The target is Rv0887c, an uncharacterized protein from Mycobacterium tuberculosis. Its binding site spans several strands, the neighbouring loops, a short helix and a long loop near the N-terminus.

Target sequence: MSLSGPRIGRAHQQQGDTMAINVEPALSPHLVVDDAASAIDFYVKAFDAVELGRVPGPDGKLIHAALRINGFTVMLNDDVPQMCGGKSMTPTSLGGTPVTIHLTVTDVDAKFQRALNAGATVVTALEDQLWGDRYGVVADPFGHHWSLGQPVREVNMDEIQAAMSSQGDG

The starting design is a 69-residue minibinder with three helices: SNMTFREQVLQTFIDAMRKLTDMYLAGEGVTKEDIIDALLFLRPGFLYYGFAEEFDRELAKFLKRKAAQ

Predicted starting complex, target first:
Amino acid sequence: MSLSGPRIGRAHQQQGDTMAINVEPALSPHLVVDDAASAIDFYVKAFDAVELGRVPGPDGKLIHAALRINGFTVMLNDDVPQMCGGKSMTPTSLGGTPVTIHLTVTDVDAKFQRALNAGATVVTALEDQLWGDRYGVVADPFGHHWSLGQPVREVNMDEIQAAMSSQGDG
Amino acid sequence: SNMTFREQVLQTFIDAMRKLTDMYLAGEGVTKEDIIDALLFLRPGFLYYGFAEEFDRELAKFLKRKAAQ
């Protein structure tokens, strides 16, 4: 097991000589991949992920790992069917994924291209959207989907409603 | 007698936790903050495979050893 990089974003509280930990509310994806060591390398290259730690299991596959991506924790592990009733839980094994993980970023053009250069493929081309975002979606080599968006123009609800109600009925 | 794969996975998590807690208690360059981070990292791994009770027992053992220093 190895730990590296910046801390998991948990507040901890000292009270006298005791060790006390306050756990802040969070939402952290937990991904299953075919090759977690390679997936970590990809996420570092693609999304500037910072590895928080990894636990190699008895067969050398990673049974647990965590990264910081865009300031938030993403957990992952290798596919371990032996622990899941014999069932593989990767997107490839399941025939896809219904989940897209959204990253709000600055400089989305560079970051989208960075993901492609690391080996991601385009699912939705990077384009300006009605909502004032520049937005696109990639699939990573492990079958997980990531959307990247950058607000490029301020819009308000009146502008959005007008654009959607082009013929006056909305 | 033979350890199942599930038992081997559990032992792997326990060994990882004990390595860090042993180093901390021995003063071997592991800070209090490092242990907190390690526990926060490892706990979701235990929980994912259904080892919550085992994590709590190991944590209790560590805290008891710390208190005895």

All structures and binding outcomes described here are computed, and none comes from a laboratory measurement.

At the start, the binder's first helix lies against target Pro58, Ile63 and Met83. From the second helix, binder Phe41 rests on the strands carrying target Val55 and His64. Each mutant is made from the running best and compared with it.

## Mutant 1

Is the variant with Phe5Tyr, Lys32Arg and Tyr49Trp predicted to bind worse than the starting design? No, it is better, and it becomes the running best.

In helix 1, Tyr5 keeps the phenylalanine's contacts with target Pro58, Asp59, Val80, Gln82 and Met83, while its hydroxyl allows a hydrogen bond to Asp59. In helix 2, Lys32 meets only target Met19, whereas Arg32 also hydrogen-bonds to the backbone of Gly16, Asp17 and Thr18. Trp49 preserves the bond to the target's Ile63 backbone and spreads its larger ring over Val80, Met83 and Cys84. Any of these changes could contribute.

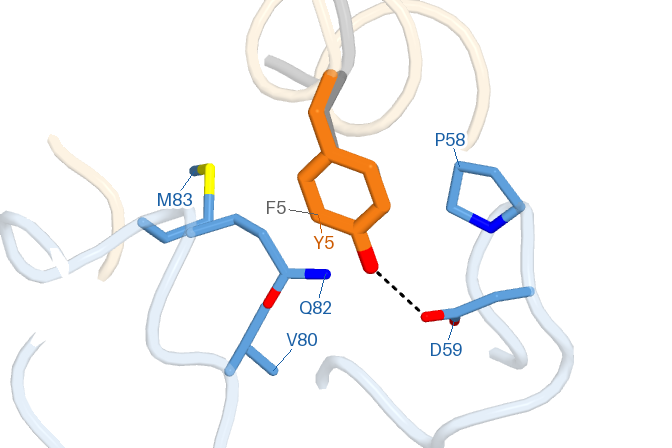
Phe5Tyr, with the old side chain gray, the new one orange, and target Pro58, Asp59, Val80, Gln82 and Met83 blue. In every panel, a dashed line is a polar contact in that particular model; the text counts only contacts that most of the models share.

## Mutant 2

Does Leu59Phe outperform the running best in predicted binding? No, performance is on par, and the substitution is not kept.

Neither side chain at this helix 3 position holds a lasting contact with the target here, so the ring seems to have little to add.

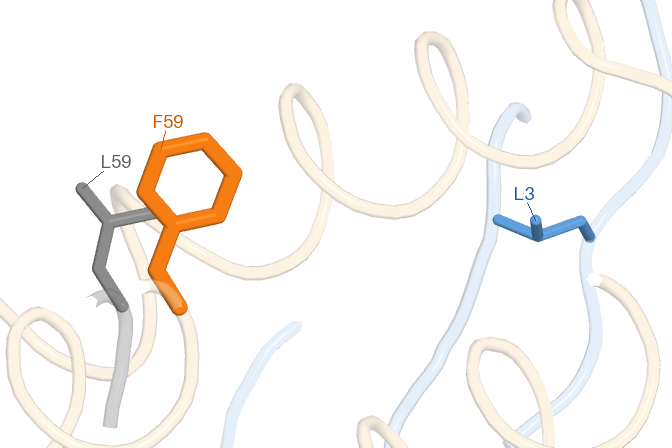
Leu59Phe, shown with target Leu3.

## Mutant 3

Is predicted binding lost with Gly45Leu? Yes, it declines sharply, and glycine stays.

Gly45, in helix 2, only grazes target His64. Leucine presses against that residue and the binder shifts, with Phe13 losing target Val55 and His64, and Thr12 losing target Ile63. The helix probably sits too close to the strand to accommodate a bulky side chain.

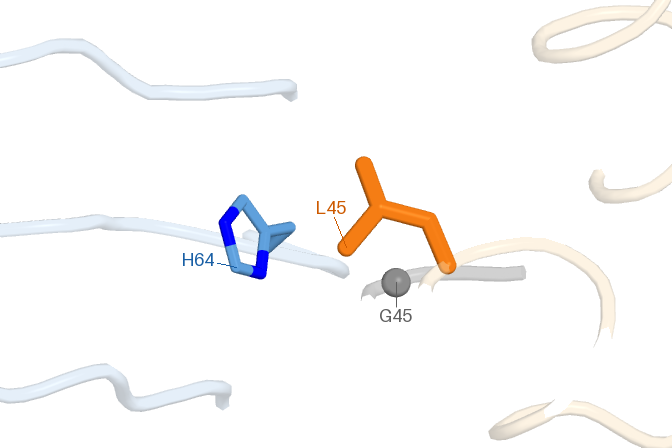
Gly45Leu, shown with target His64.

## Mutant 4

Is the Tyr48Gln variant expected to bind worse than the running best? No, it is equivalent, and the running best stands.

Tyr48, in helix 2, leans on target His30. Glutamine keeps that contact and adds hydrogen bonds to target His30, Asn77 and the Ile63 backbone. These may only repay the cost of taking polar groups out of water.

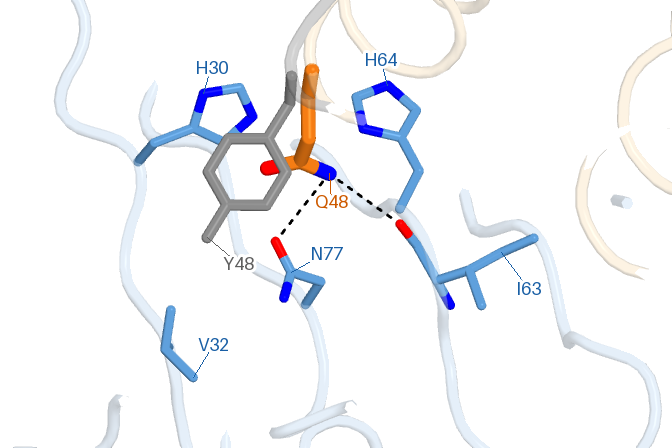
Tyr48Gln, with target His30, Val32, Ile63, His64 and Asn77.

## Mutant 5

Do Gln8Lys, Phe13Leu, Arg32Glu and Trp49Tyr together beat the running best in modelled binding? No, the mutant underperforms and is dropped.

In helix 1, Lys8 still meets target Pro58, but Leu13 reaches only Ile63, where phenylalanine also covers Val55 and His64. Glu32 gives up arginine's hold on the target's N-terminal loop, plausibly because a carboxylate cannot donate hydrogen bonds to backbone carbonyls. Tyr49 keeps the bond to target Ile63 but loses Cys84. The blame cannot be assigned to one substitution.

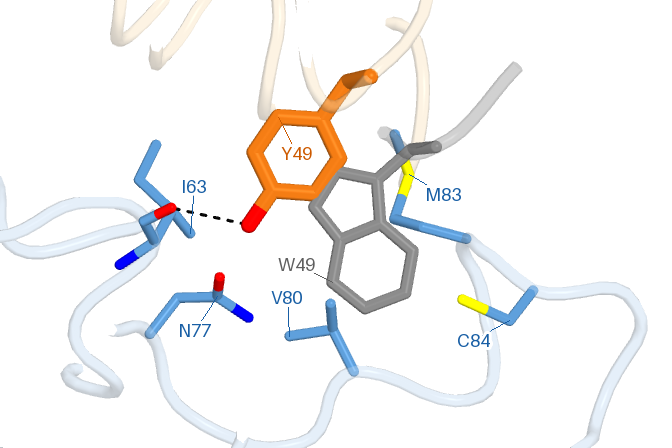
Trp49Tyr, with target Ile63, Asn77, Val80, Met83 and Cys84.

## Mutant 6

Does computed binding weaken with Asp22Asn, Met23Lys, Pro44Ala and Leu59Phe? No, it gains slightly, and all four are carried forward.

Positions 22 and 23, in helix 1, stay off the interface. In helix 2, Ala44 touches target Met75 more lightly than proline does, and neighbouring Gly45 gains a backbone hydrogen bond to target His64. Removing proline may let the helix settle against the strand. Phe59 now reaches target Ile21, although that substitution made no clear difference alone, so the source of the gain is uncertain.

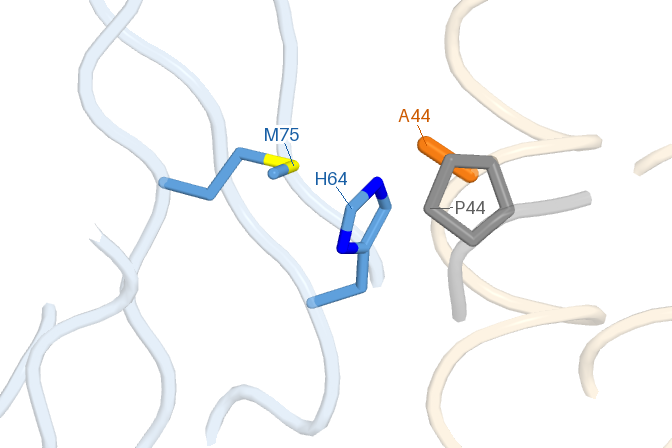
Pro44Ala, with target His64 and Met75.

## Mutant 7

Is the variant with Gln8Lys, Trp49Tyr, Phe59Leu and Lys66Tyr a poorer predicted binder than the running best? No, it is equivalent, and none of these is kept.

Lys8, Tyr49 and Leu59 retain contact with target Pro58, Met83 and Ile21, respectively. In helix 3, Lys66 bonds to the backbone of target Asp17, while Tyr66 bonds to Asp17 and also lies along Thr18 and Met19. Losses elsewhere, including binder Phe51's contact with target Met83, may offset this.

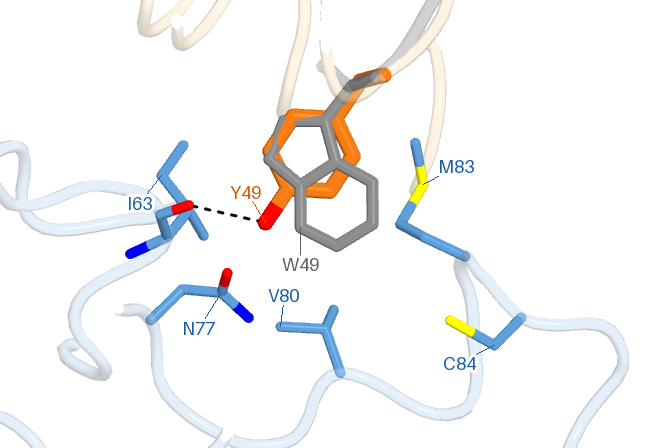
Trp49Tyr, shown among target Ile63, Asn77, Val80, Met83 and Cys84.

## Mutant 8

Is Lys66Leu predicted to outperform the running best in binding? No, the two are on par, so lysine remains.

Leucine cannot make lysine's hydrogen bond to the target's Asp17 backbone and merely brushes Met19. That bond appears to be dispensable.

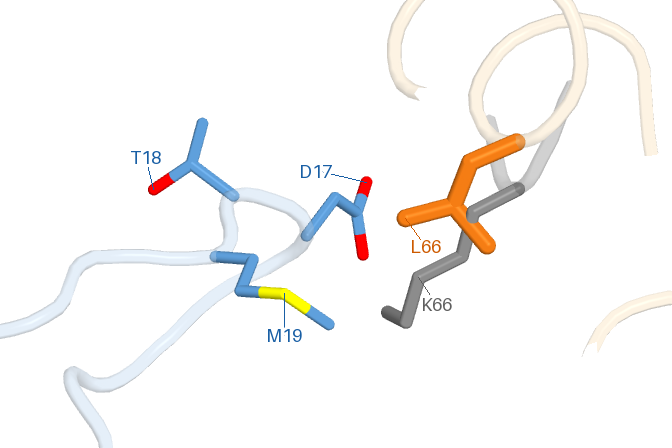
Lys66Leu, with target Asp17, Thr18 and Met19.

## Mutant 9

Is modelled binding lost with Tyr48Thr? No, a little is gained, making this the running best.

Threonine rests on target His30 as tyrosine does, so that contact needs no ring. Elsewhere, binder Tyr24 and Arg32 pick up target Met19, and Arg32 bonds to the Thr18 backbone. The smaller side chain may allow a subtly better fit, but the local contacts do not explain the gain.

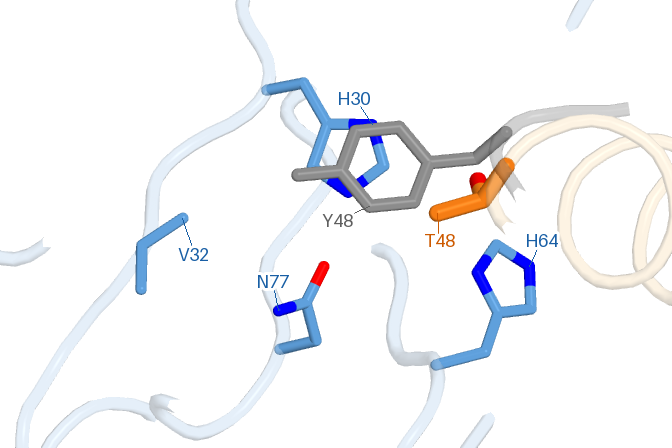
Tyr48Thr, with target His30, Val32, His64 and Asn77.

## Mutant 10

Is the Leu63Gln variant computed to bind worse than the running best? No, it is slightly better, and it takes over.

In helix 3, binder Leu63 hardly reaches target Met19. Glutamine lies against target Thr18 and Met19 and hydrogen-bonds to the Met19 backbone. Its amide probably suits a loop whose backbone groups are available for pairing.

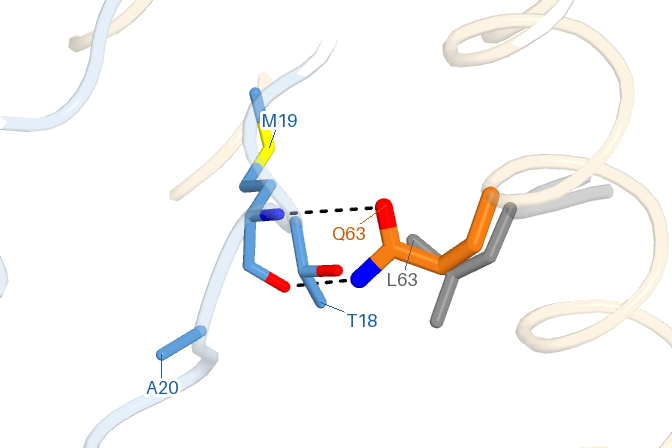
Leu63Gln, with target Thr18, Met19 and Ala20.

## Mutant 11

Do Thr48Tyr, Trp49Tyr and Phe59Leu together improve on the running best's predicted binding? No, performance is level, and nothing is carried forward.

These return to starting residues. Tyr48 keeps target His30 and adds Asn77, which position 49 gives up. Tyr49 maintains the bond to target Ile63, and Leu59 still meets target Ile21. Binder Tyr5 loses its hydrogen bond to target Asp59, suggesting that this bond is not essential.

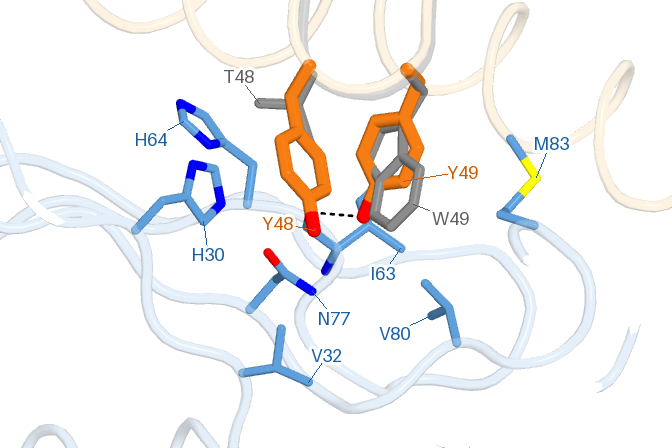
Trp49Tyr and Thr48Tyr, with target residues including His30, Ile63, Asn77, Val80 and Met83.

## Mutant 12

Is binding expected to decline with Tyr24Phe, Arg32Ser and Phe62Leu? No, it is preserved, and the running best is unchanged.

Phe24 in helix 1 and Leu62 in helix 3 both keep their predecessors' contact with target Met19. The short Ser32 loses target Gln13 and Met19. New interactions nearby, including a salt bridge from binder Asp37 to target Arg10, may compensate.

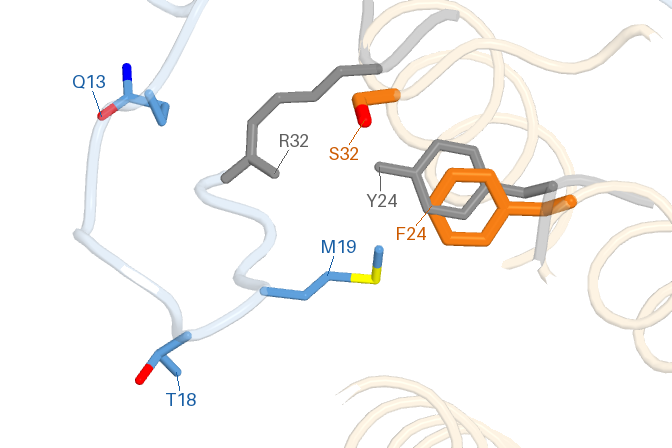
Arg32Ser and Tyr24Phe, with target Gln13, Thr18 and Met19.

## Mutant 13

Is the variant with Tyr24Ile, Arg32Ser and Phe62Leu worse in modelled binding than the running best? No, it is equivalent, and it is set aside.

This differs from the previous mutant only at position 24, where isoleucine just skims target Met19. Leu62 still meets Met19, and Ser32 has only a glancing contact with target Gln13. Neither a ring at 24 nor arginine at 32 seems necessary in this setting.

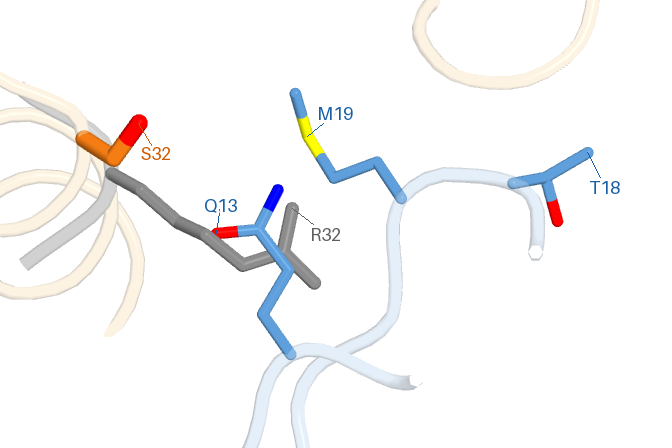
Arg32Ser, with target Gln13, Thr18 and Met19.

## Mutant 14

Does the combination of Tyr5Pro, Gln8Lys and Trp49Tyr outperform the running best in computed binding? No, it underperforms and is discarded.

Pro5 retains only target Gln82 from the broad patch that tyrosine covers. Lys8 loses target Pro58, and binder Val9 loses Pro58 and Ile63. Tyr49 keeps its backbone partner but lets go of target Asn77 and Val80. Since Gln8Lys and Trp49Tyr are tolerated in mutant 7, losing the ring at position 5 is the likeliest cause, though it is not tested alone.

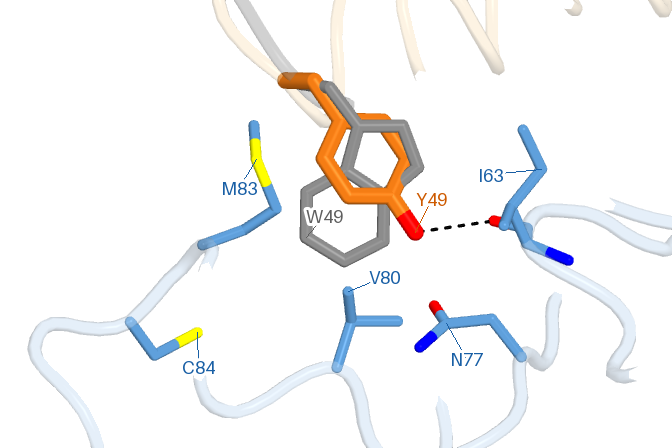
Trp49Tyr, alongside target Ile63, Asn77, Val80, Met83 and Cys84.

## Mutant 15

Is predicted binding lost with Gln63Thr? No, it holds about level, and glutamine stays.

Threonine touches target Asp17 instead of Thr18 and Met19, giving up the backbone hydrogen bond. That bond alone therefore seems unlikely to explain glutamine's small advantage over leucine. A polar side chain may simply suit this spot.

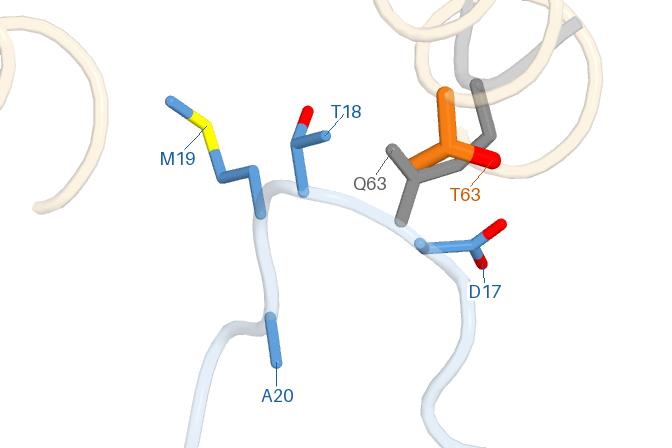
Gln63Thr, with target Asp17, Thr18, Met19 and Ala20.

## The overall best

Mutant 10 is the overall best and is predicted to bind far better than the start. It carries Phe5Tyr, Asp22Asn, Met23Lys, Lys32Arg, Pro44Ala, Tyr48Thr, Tyr49Trp, Leu59Phe and Leu63Gln.

Final sequence: SNMTYREQVLQTFIDAMRKLTNKYLAGEGVTREDIIDALLFLRAGFLTWGFAEEFDREFAKFQKRKAAQ

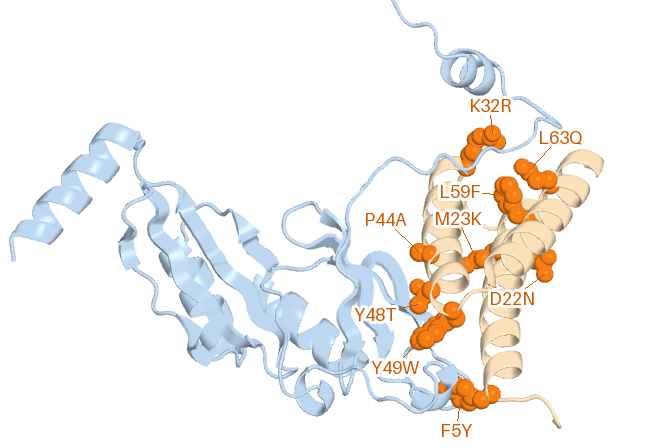
The final complex, with the target pale blue, the binder pale orange and side chains that differ from the start as orange spheres.

## What this target wants

The predictions favor aromatic side chains over the target's strands and the patch around Pro58 and Met83. Binder Tyr5, Phe13 and Trp49 fill this role, although the evidence comes from combined substitutions, and tyrosine can also serve at 49. Binder Phe41 makes broad contact with the strands but is never varied.

Near target His64 and His30, the predictions favor small residues: glycine at binder position 45, threonine by a slight margin at 48, and possibly alanine at 44. Along the target's N-terminal loop, hydrophobic side chains meet Met19 and Ile21, and a polar residue suits binder position 63. Binder positions 24, 32, 59, 62 and 66 tolerate some variety, and extra hydrogen bonds do not reliably help.

Above all, the predictions argue against bulk at binder position 45 and, less certainly, against removing the rings at 5 and 13 or placing an acidic side chain at 32.